# Substitutions in a nanobody against a methyltransferase domain

The target is a methyltransferase domain-containing protein from a Rhodobacterales bacterium.

Target sequence: MKNQELAFTSNEGDNWFIRNKSKIKENSAEISLLCNWLMPYQNQISTILEIGSGPGNKLAQICWQLNAMGWGVEPSKKAVDFANKNYNKNCKFTVATADNLSFLNVTFDLVHFGFCLYLVSRNKINTVIKQADKLVKPGKFLSIIDFDPRTSFENDYVHFEGLKSYKNNYYKMFCDLGNYSLINKFSFSEKSFCFSKKEDDRICLTLLYKEN

Starting nanobody, numbered sequentially along the chain: EVQLVESGGGLVQAGDSLRLSCTASGRISDNYAMAWFRQAPGKEREFVSVIVGPRQATDYADSVRGRFSISADSAKNTVYLQMNSLKPEDTAVYYCAVADDWDIVGIYDRDYYAHWGQGTQVTVSS

Predicted complex (target, then binder):
């Protein structure tokens, strides 16, 4: 489907939220790791954007641990409404897709991709990368949680006919822009929070520095 | 209606410190933004620092980062700006402003704020 973003704003975003609402964790191990990586720079991190914020719990954890202001964008209206009801202290949430962020007229000290790049339409992925790059302040940070395959490939998305899942090493797409340096990469399985010999189980958290 | 009263301005020498206070009367939302702006003669009013509630996250203009510190005392409805290592270019009238519901896009924009104090003069001599 060439416009997967429309499917998520019109239908599947809300369906994903409904399916996953009971699994929301207030304290995720990968977010604690990200915050530990960022702690040496805490006094430089006042504003945070999460792209793919879901129900808001992960952005809320980041902002709580770093005492920062957060803005989350998420295609599901139900997830955004939930997030603004439950996590409204240092965070605000807005319905938007990753490819349409021009309404953000500020830049951020951290831009975090919340496990969403694998669902971006391939004809929009370069636009998403370029928009996110513009939203990161020079000398500041970008982080990504997504799959960690050896090579890129696609699968059918089981929850919505015609959608694709695109597993890739998305941090490399930012490095290929020429102005990002990889600081940290941690590959793990969701079950064990340790590196998995099973490639299909691999998720990675990456932290990048945007050069001046 | 919210009313804001600034205090603590004055004449100091370069390198000195000052502490500004801004006390709000009336009701302020839990999700407030309170900010300091400053206006030098012939210049536009520019953003200095902001604190947002209820968790008191902060941000600063690059020109003051590391020298100025904003804090709040919620029990007194008061926001402070501690200004260290003052420079002649910090000379301005400093204004406190408040908005009832913060938004990251808006908190740096003077037009976002509905309520303003009268200003307090800070003069830094070389």
């Amino acid at each position: 489907m060439k416009n997967q973003e429309l499917a998520f704003t019109s239908n599947e975003g809300d369906n994903w939220f409904i399916r996953n609402k009971s699994k929301i964790k207030e304290n995720s191990a990968e977010i604690s790791l990200l915050c530990n990586w960022l702690m040496p720079y805490q006094n430089q991190i006042s504003t945070i954007l999460e792209i793919g914020s879901g129900p808001g719990n992960k952005l809320a954890q980041i902002c709580w641990q770093l005492n920062a202001m957060g803005w989350g964008v998420e295609p599901s209206k139900k997830a955004v409404d939930f997030a603004n009801k439950n996590y409204n202290k240092n965070c605000k949430f807005t319905v938007a897709t990753a490819d349409n962020l021009s309404f953000l007229n500020v830049t951020f000290d951290l831009v975090h991709f919340g496990f969403c790049l694998y669902l971006v339409s391939r004809n929009k992925i370069n636009t998403v990368i370029k928009q996110a790059d513009k939203l990161v302040k020079p000398g500041k940070f970008l982080s990504i949680i997504d799959f960690d395959p050896r090579t890129s490939f696609e699968n059918d998305y089981v929850h919505f006919e015609g959608l694709k899942s695109y597993k890739n090493n998305y941090y490399k797409m930012f490095c290929d822009l020429g102005n990002y340096s990889l600081i940290n990469k941690f590959s793990f399985s969701e079950k064990s929070f340790c590196f998995s010999k099973k490639e299909d189980d691999r998720i990675c958290l990456t932290l990048l520095y945007k050069e001046n | 209606e919210v009313q804001l009263v600034e205090s603590g301005g004055g004449l100091v020498q370069a390198g000195d410190s000052l502490r500004l206070s801004c006390t709000a009367s009336g009701r302020i939302s839990d999700n407030y933004a309170m900010a300091w702006f400053r206006q030098a003669p012939g210049k536009e009013r520019e953003f200095v620092s902001v604190i947002v509630g209820p968790r008191q996250a902060t941000d600063y203009a690059d020109s003051v980062r590391g020298r100025f510190s904003i804090s709040a005392d919620s029990a007194k409805n008061t926001v402070y700006l501690q200004m260290n290592s003052l420079k002649p270019e910090d000379t301005a009238v400093y204004y406190c402003a408040v908005a009832d519901d913060w938004d990251i896009v808006g908190i740096y924009d003077r037009d976002y704020y509905a309520h303003w104090g009268q200003g307090t003069q800070v003069t830094v001599s070389s």

All structures and binding effects here are computed rather than measured, and may be mistaken.

## 1. G53→I/R55→Q/W102→Y

Problem: Binder G53 grazes target K89, binder R55 lies against target W64 and N90, and binder W102 covers target M69, N90, C91 and K92. What does replacing all three do?

Solution: Predicted binding is greatly reduced, and no reliable pose emerges. Tyrosine may cover less surface than tryptophan, or isoleucine may crowd the loop, but their effects cannot be separated.

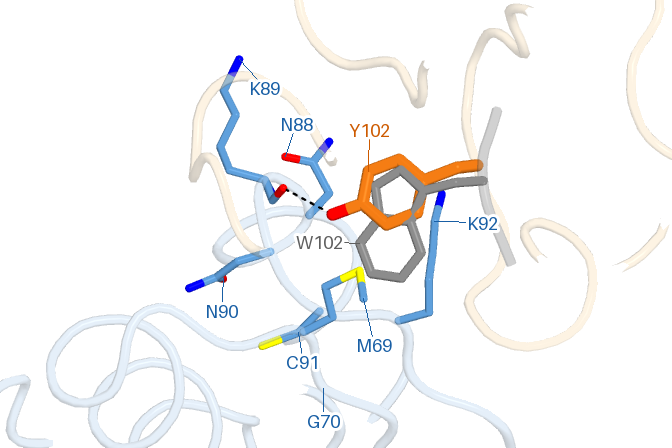
W102→Y near target M69, N90 and K92, with the old side chain gray, the new one orange and target residues blue. In every panel, a dashed line is a polar contact in that particular model; the description keeps to bonds found in a majority of the models.

## 2. V52→F/G53→E/D59→L

Problem: Binder V52 rests on target M69, binder G53 skims target K89, and binder D59 hydrogen-bonds to target S46. How does this variant compare with the start?

Solution: It ranks far worse and cannot be placed with confidence. Leucine cannot form the side-chain hydrogen bond, and phenylalanine may be too bulky.

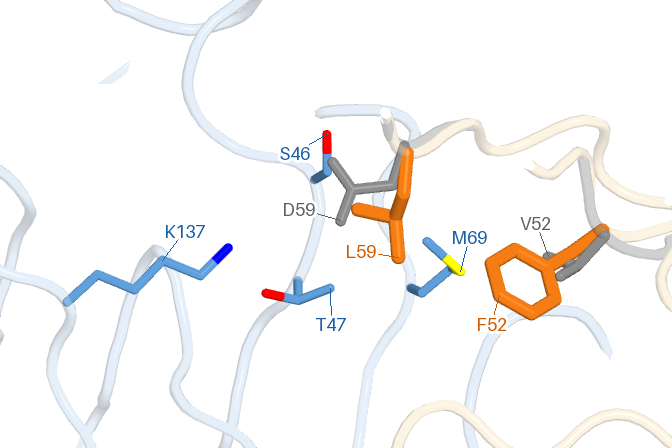
D59→L/V52→F overlaid on the earlier pose, with target S46 and M69.

## 3. T58→H/W102→N/Y108→V

Problem: Binder T58 bonds through its backbone to target S46, binder W102 spans target M69 and N90–K92, and binder Y108 touches target V106. What happens to predicted affinity?

Solution: Predicted affinity is much lower, and the pose is uncertain. Shrinking two aromatic residues plausibly gives up buried surface.

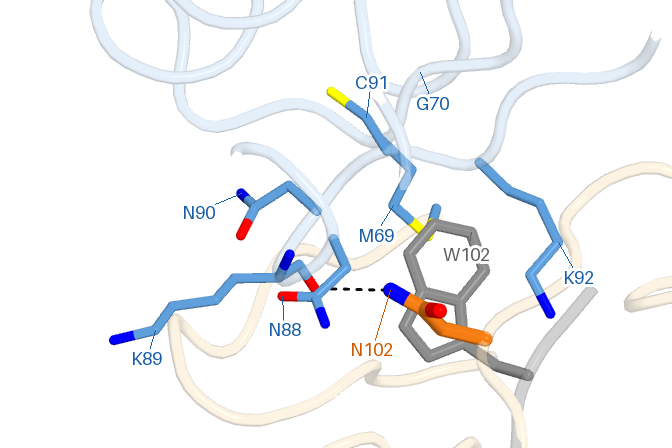
W102→N beside target M69, N90, C91 and K92.

## 4. Q56→G

Problem: Binder Q56 only brushes target N67. Does removing its side chain matter?

Solution: Predicted binding is essentially unchanged, so the start remains the working design. Glycine keeps the faint contact, suggesting that the glutamine side chain contributes little.

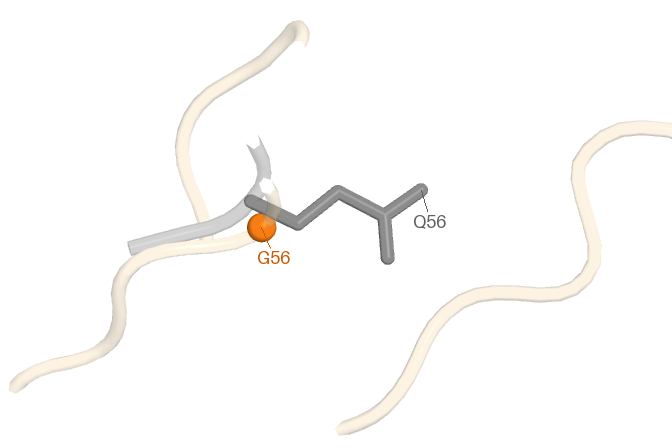
Q56→G, with no target residue near enough to draw.

## 5. V52→Y/P54→D/T58→A

Problem: Binder V52 and P54 sit against target M69 and K89 respectively, and the backbone of binder T58 bonds to target S46. How do these substitutions fare?

Solution: The calculation strongly disfavors them and settles on no dependable pose. Aspartate could attract lysine, but tyrosine's bulk or the loss of proline's rigidity may outweigh that.

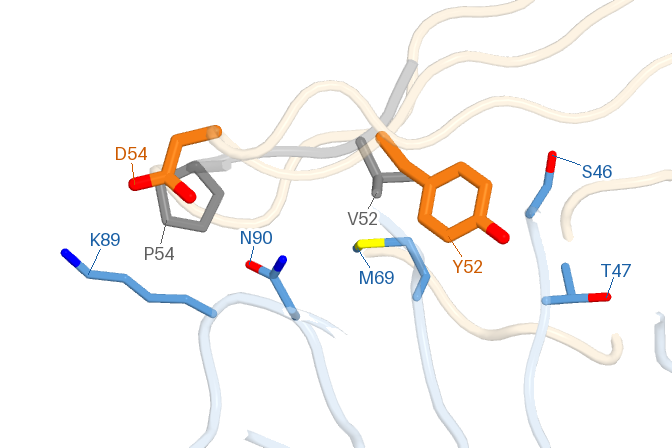
V52→Y/P54→D near target M69 and K89.

## 6. A57→V/D59→E/D103→V

Problem: Binder A57 meets target A68, binder D59 bonds to target S46, and binder D103 grazes target W71. Where does this variant rank?

Solution: It ranks far worse. Without a trustworthy pose, contacts cannot explain why, though a branched valine might crowd target A68.

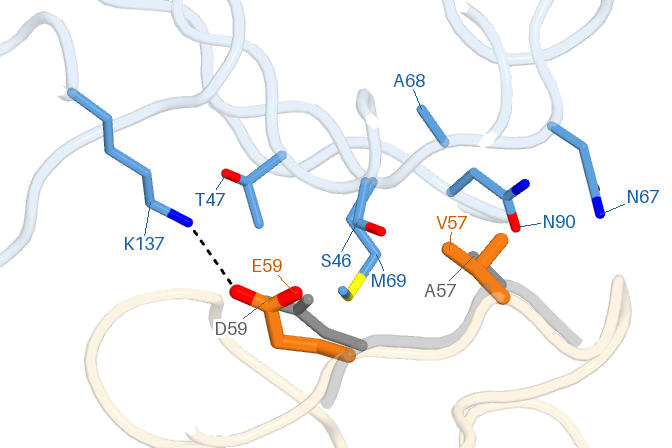
D59→E/A57→V with target S46, A68 and K137.

## 7. D59→P

Problem: Binder D59 hydrogen-bonds to target S46 but also sits near the like charge of target D109. What does proline do here?

Solution: This substitution alone is predicted to weaken binding sharply, leaving the pose unresolved. Proline removes the hydrogen-bonding side chain and restricts the backbone, and either could outweigh relief from repulsion.

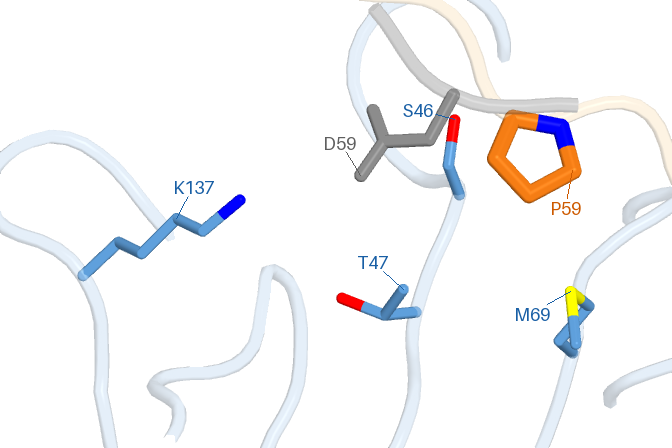
D59→P near target S46, T47 and K137.

## 8. Q56→G/T58→A/D103→L

Problem: Binder Q56 and D103 lightly touch target N67 and W71 respectively, while binder T58 makes its backbone bond to target S46. What follows from changing them together?

Solution: Predicted binding is improved, and this becomes the working design. Binder A58 keeps the backbone bond, binder L103 packs against target K92, and binder I104 gains target T47. Leucine may suit the hydrocarbon stem of lysine. Q56→G was neutral alone, which points toward the other substitutions without isolating either.

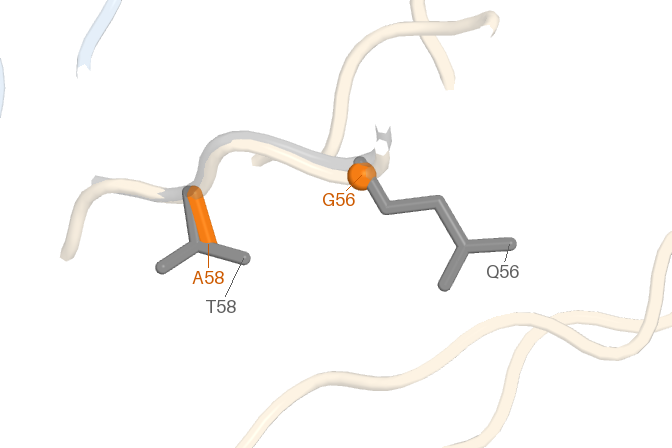
T58→A/Q56→G, with no target residue within drawing range.

## 9. D59→F/D101→R/I107→A

Problem: Binder D59 bonds to target S46, binder D101 forms a salt bridge with target K92, and binder I107 leans on target M69. How does the calculation treat their replacements?

Solution: They are heavily disfavored, with no credible placement. Each could plausibly hurt: phenylalanine lacks the hydrogen-bonding group, arginine would face another positive charge, and alanine offers less packing.

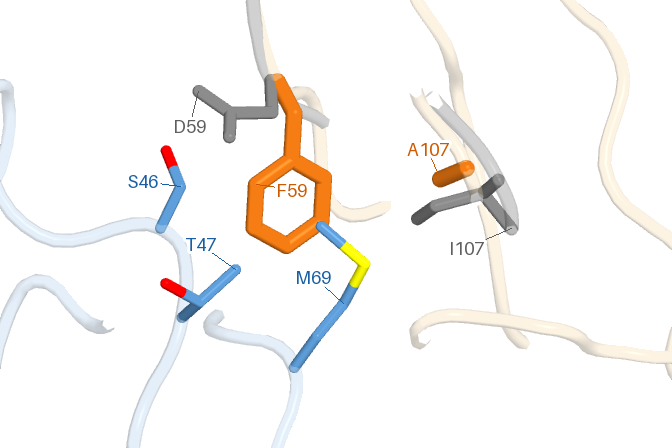
D59→F/I107→A superimposed on the earlier pose, beside target S46, T47 and M69.

## 10. A114→D

Problem: Binder A114 has no persistent contact with the target. What is the effect of a negative charge here?

Solution: The variant ranks about the same and is not carried forward. Aspartate also makes no lasting contact, which may explain the tie. Binder R65 is no longer near the like charge of target K137, without evident benefit.

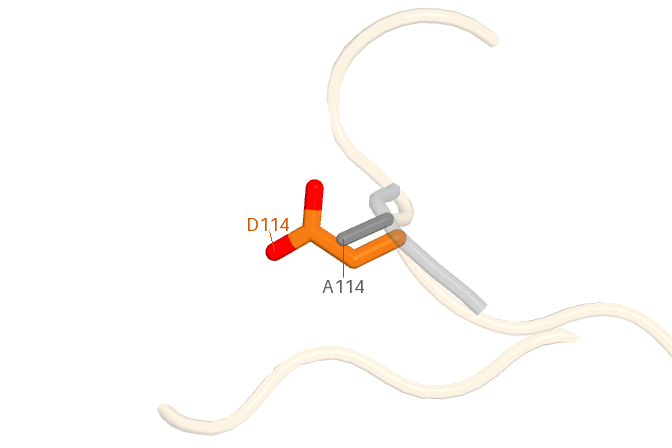
A114→D, with no target residue close enough to show.

## 11. R55→V/I104→L/V105→W

Problem: Binder R55 contacts target W64 and N90, binder I104 nestles among target T47, M69, G70, W71 and F108, and binder V105 touches target W71. How do these hydrophobic replacements perform?

Solution: Predicted affinity is lower. Binder V55 trades target W64 for K89, binder L104 loses target T47 and G70, and binder L103 leaves target K92. Binder W105 finds no additional partner. Shape seems to matter beyond hydrophobicity, though no single substitution can be blamed.

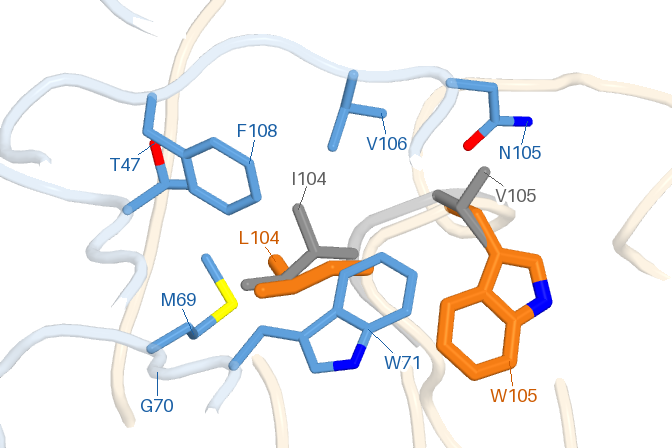
I104→L/V105→W among target T47, M69, G70, W71 and F108.

## 12. N31→D/V105→S/A114→D

Problem: Binder N31 skims target N88 and K92, binder V105 rests on target W71, and binder A114 has no steady partner. What does greater polarity bring?

Solution: The combination is predicted to strengthen binding and becomes the working design. Binder S105 still meets target W71, binder D31 grazes only target N88, and binder D114 remains unengaged. These contacts do not explain the gain. Added negative charge may complement target K89 and K92 at a distance, although A114→D alone was neutral.

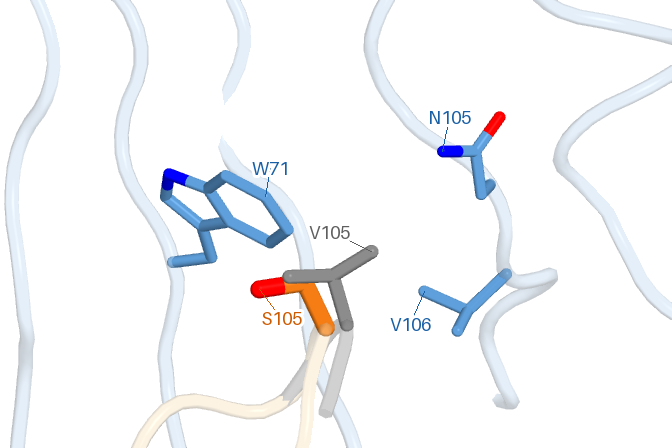
V105→S beside target W71, N105 and V106.

## 13. Y112→H

Problem: Binder Y112 makes no sustained target contact. Does histidine alter the ranking?

Solution: The variant ranks better and is the new working design. Histidine makes no steady contact either, but the interface shifts. Target N67 gains a backbone hydrogen bond with binder R55 and packing with binder A57, while binder L103 reaches target W71. Binder D59 is no longer close to target D109, and binder W102 loses target C91. The benefit is probably indirect, perhaps through how CDR3 settles.

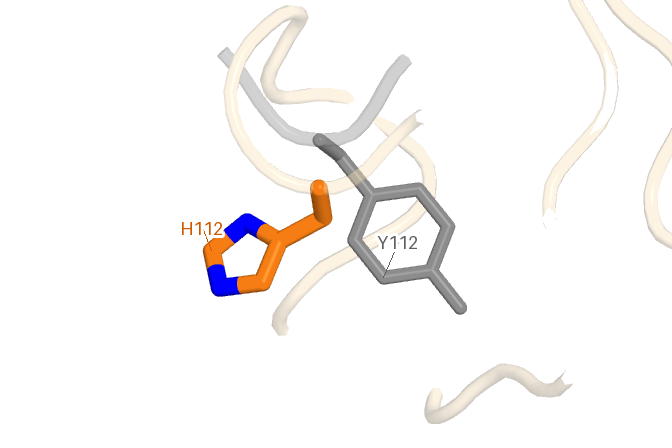
Y112→H, with no target residue near enough to appear.

## 14. P54→G/G56→F/D59→E

Problem: Binder P54 now lies against target W64 and K89, binder G56 brushes target N67, and binder D59 bonds to target S46. What is predicted for this combination?

Solution: Predicted binding is reduced. Binder E59 keeps the bond and adds a salt bridge to target K137, but approaches target D109. Binder G53 gains a backbone bond to target K89, and binder F56 makes only glancing contacts. Meanwhile, binder G54 loses proline's packing, and binder R55 loses its hold on target W64 and N67. These losses probably outweigh the new bonds.

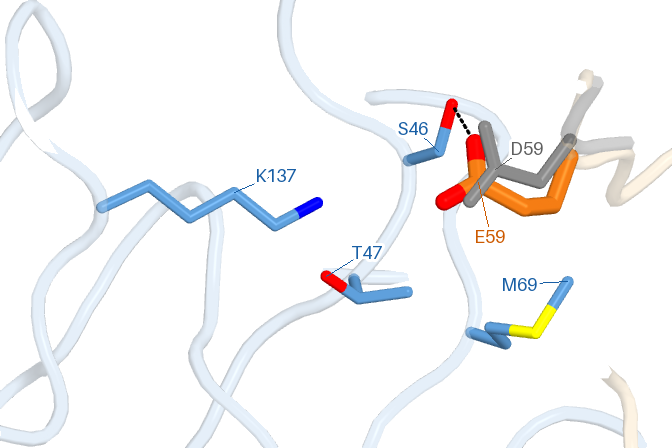
D59→E with target S46 and K137.

## 15. L103→D/S105→P/I107→V

Problem: Binder L103 contacts target W71 and K92, binder S105 touches target W71, and binder I107 rests on target M69. How does this variant compare?

Solution: It is disfavored by the calculation, so the working design stands. Binder D103 loses target W71 and touches target K92 without forming a salt bridge. Binder V107 falls short of target M69, and binder R65 nears target K137. Binder P105 adds target V106, apparently too little to offset the lost packing.

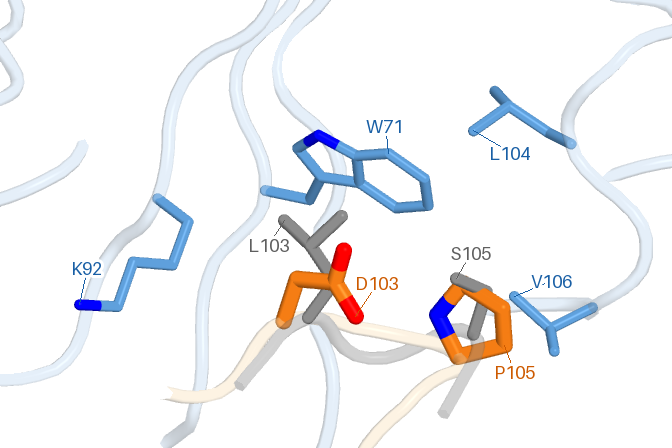
S105→P/L103→D near target W71, K92 and V106.

## The resulting design and what the target favors

Variant 13 is the best overall and ranks far better than the start. It carries N31→D/Q56→G/T58→A/D103→L/V105→S/Y112→H/A114→D.

Final sequence: EVQLVESGGGLVQAGDSLRLSCTASGRISDDYAMAWFRQAPGKEREFVSVIVGPRGAADYADSVRGRFSISADSAKNTVYLQMNSLKPEDTAVYYCAVADDWLISGIYDRDHYDHWGQGTQVTVSS

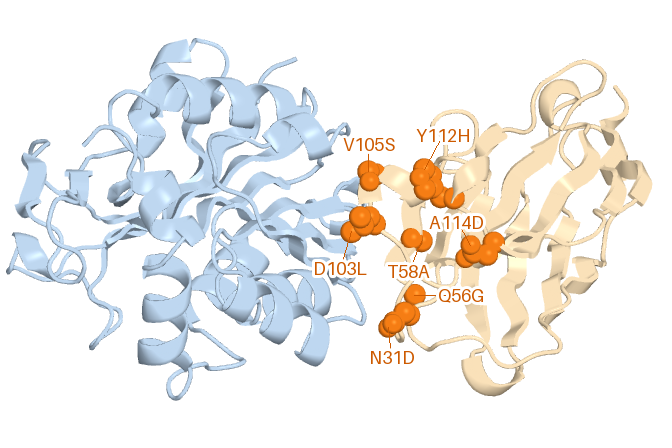
The final complex, with the target pale blue, the binder pale orange and side chains that differ from the start as orange spheres.

The predictions favor closely fitted hydrophobic cover over the target strands bearing M69, W71 and K92. In the binder, that means a broad aromatic at 102, leucine at 103, isoleucines at 104 and 107, and a compact valine at 52. Small residues suffice at binder positions 56, 58 and 105.

Around this core, the favored model pairs binder D30 and D101 with target K89 and K92 respectively, and binder D59 hydrogen-bonds to target S46. Binder P54, R55 and A57 engage target W64, N67 and A68, while binder H112 appears to help indirectly.

The predictions argue most directly against proline at binder position 59. Combined substitutions also suggest avoiding aromatics at 52, replacement of P54 or R55, a positive charge at 101, and smaller side chains at 102 or 107.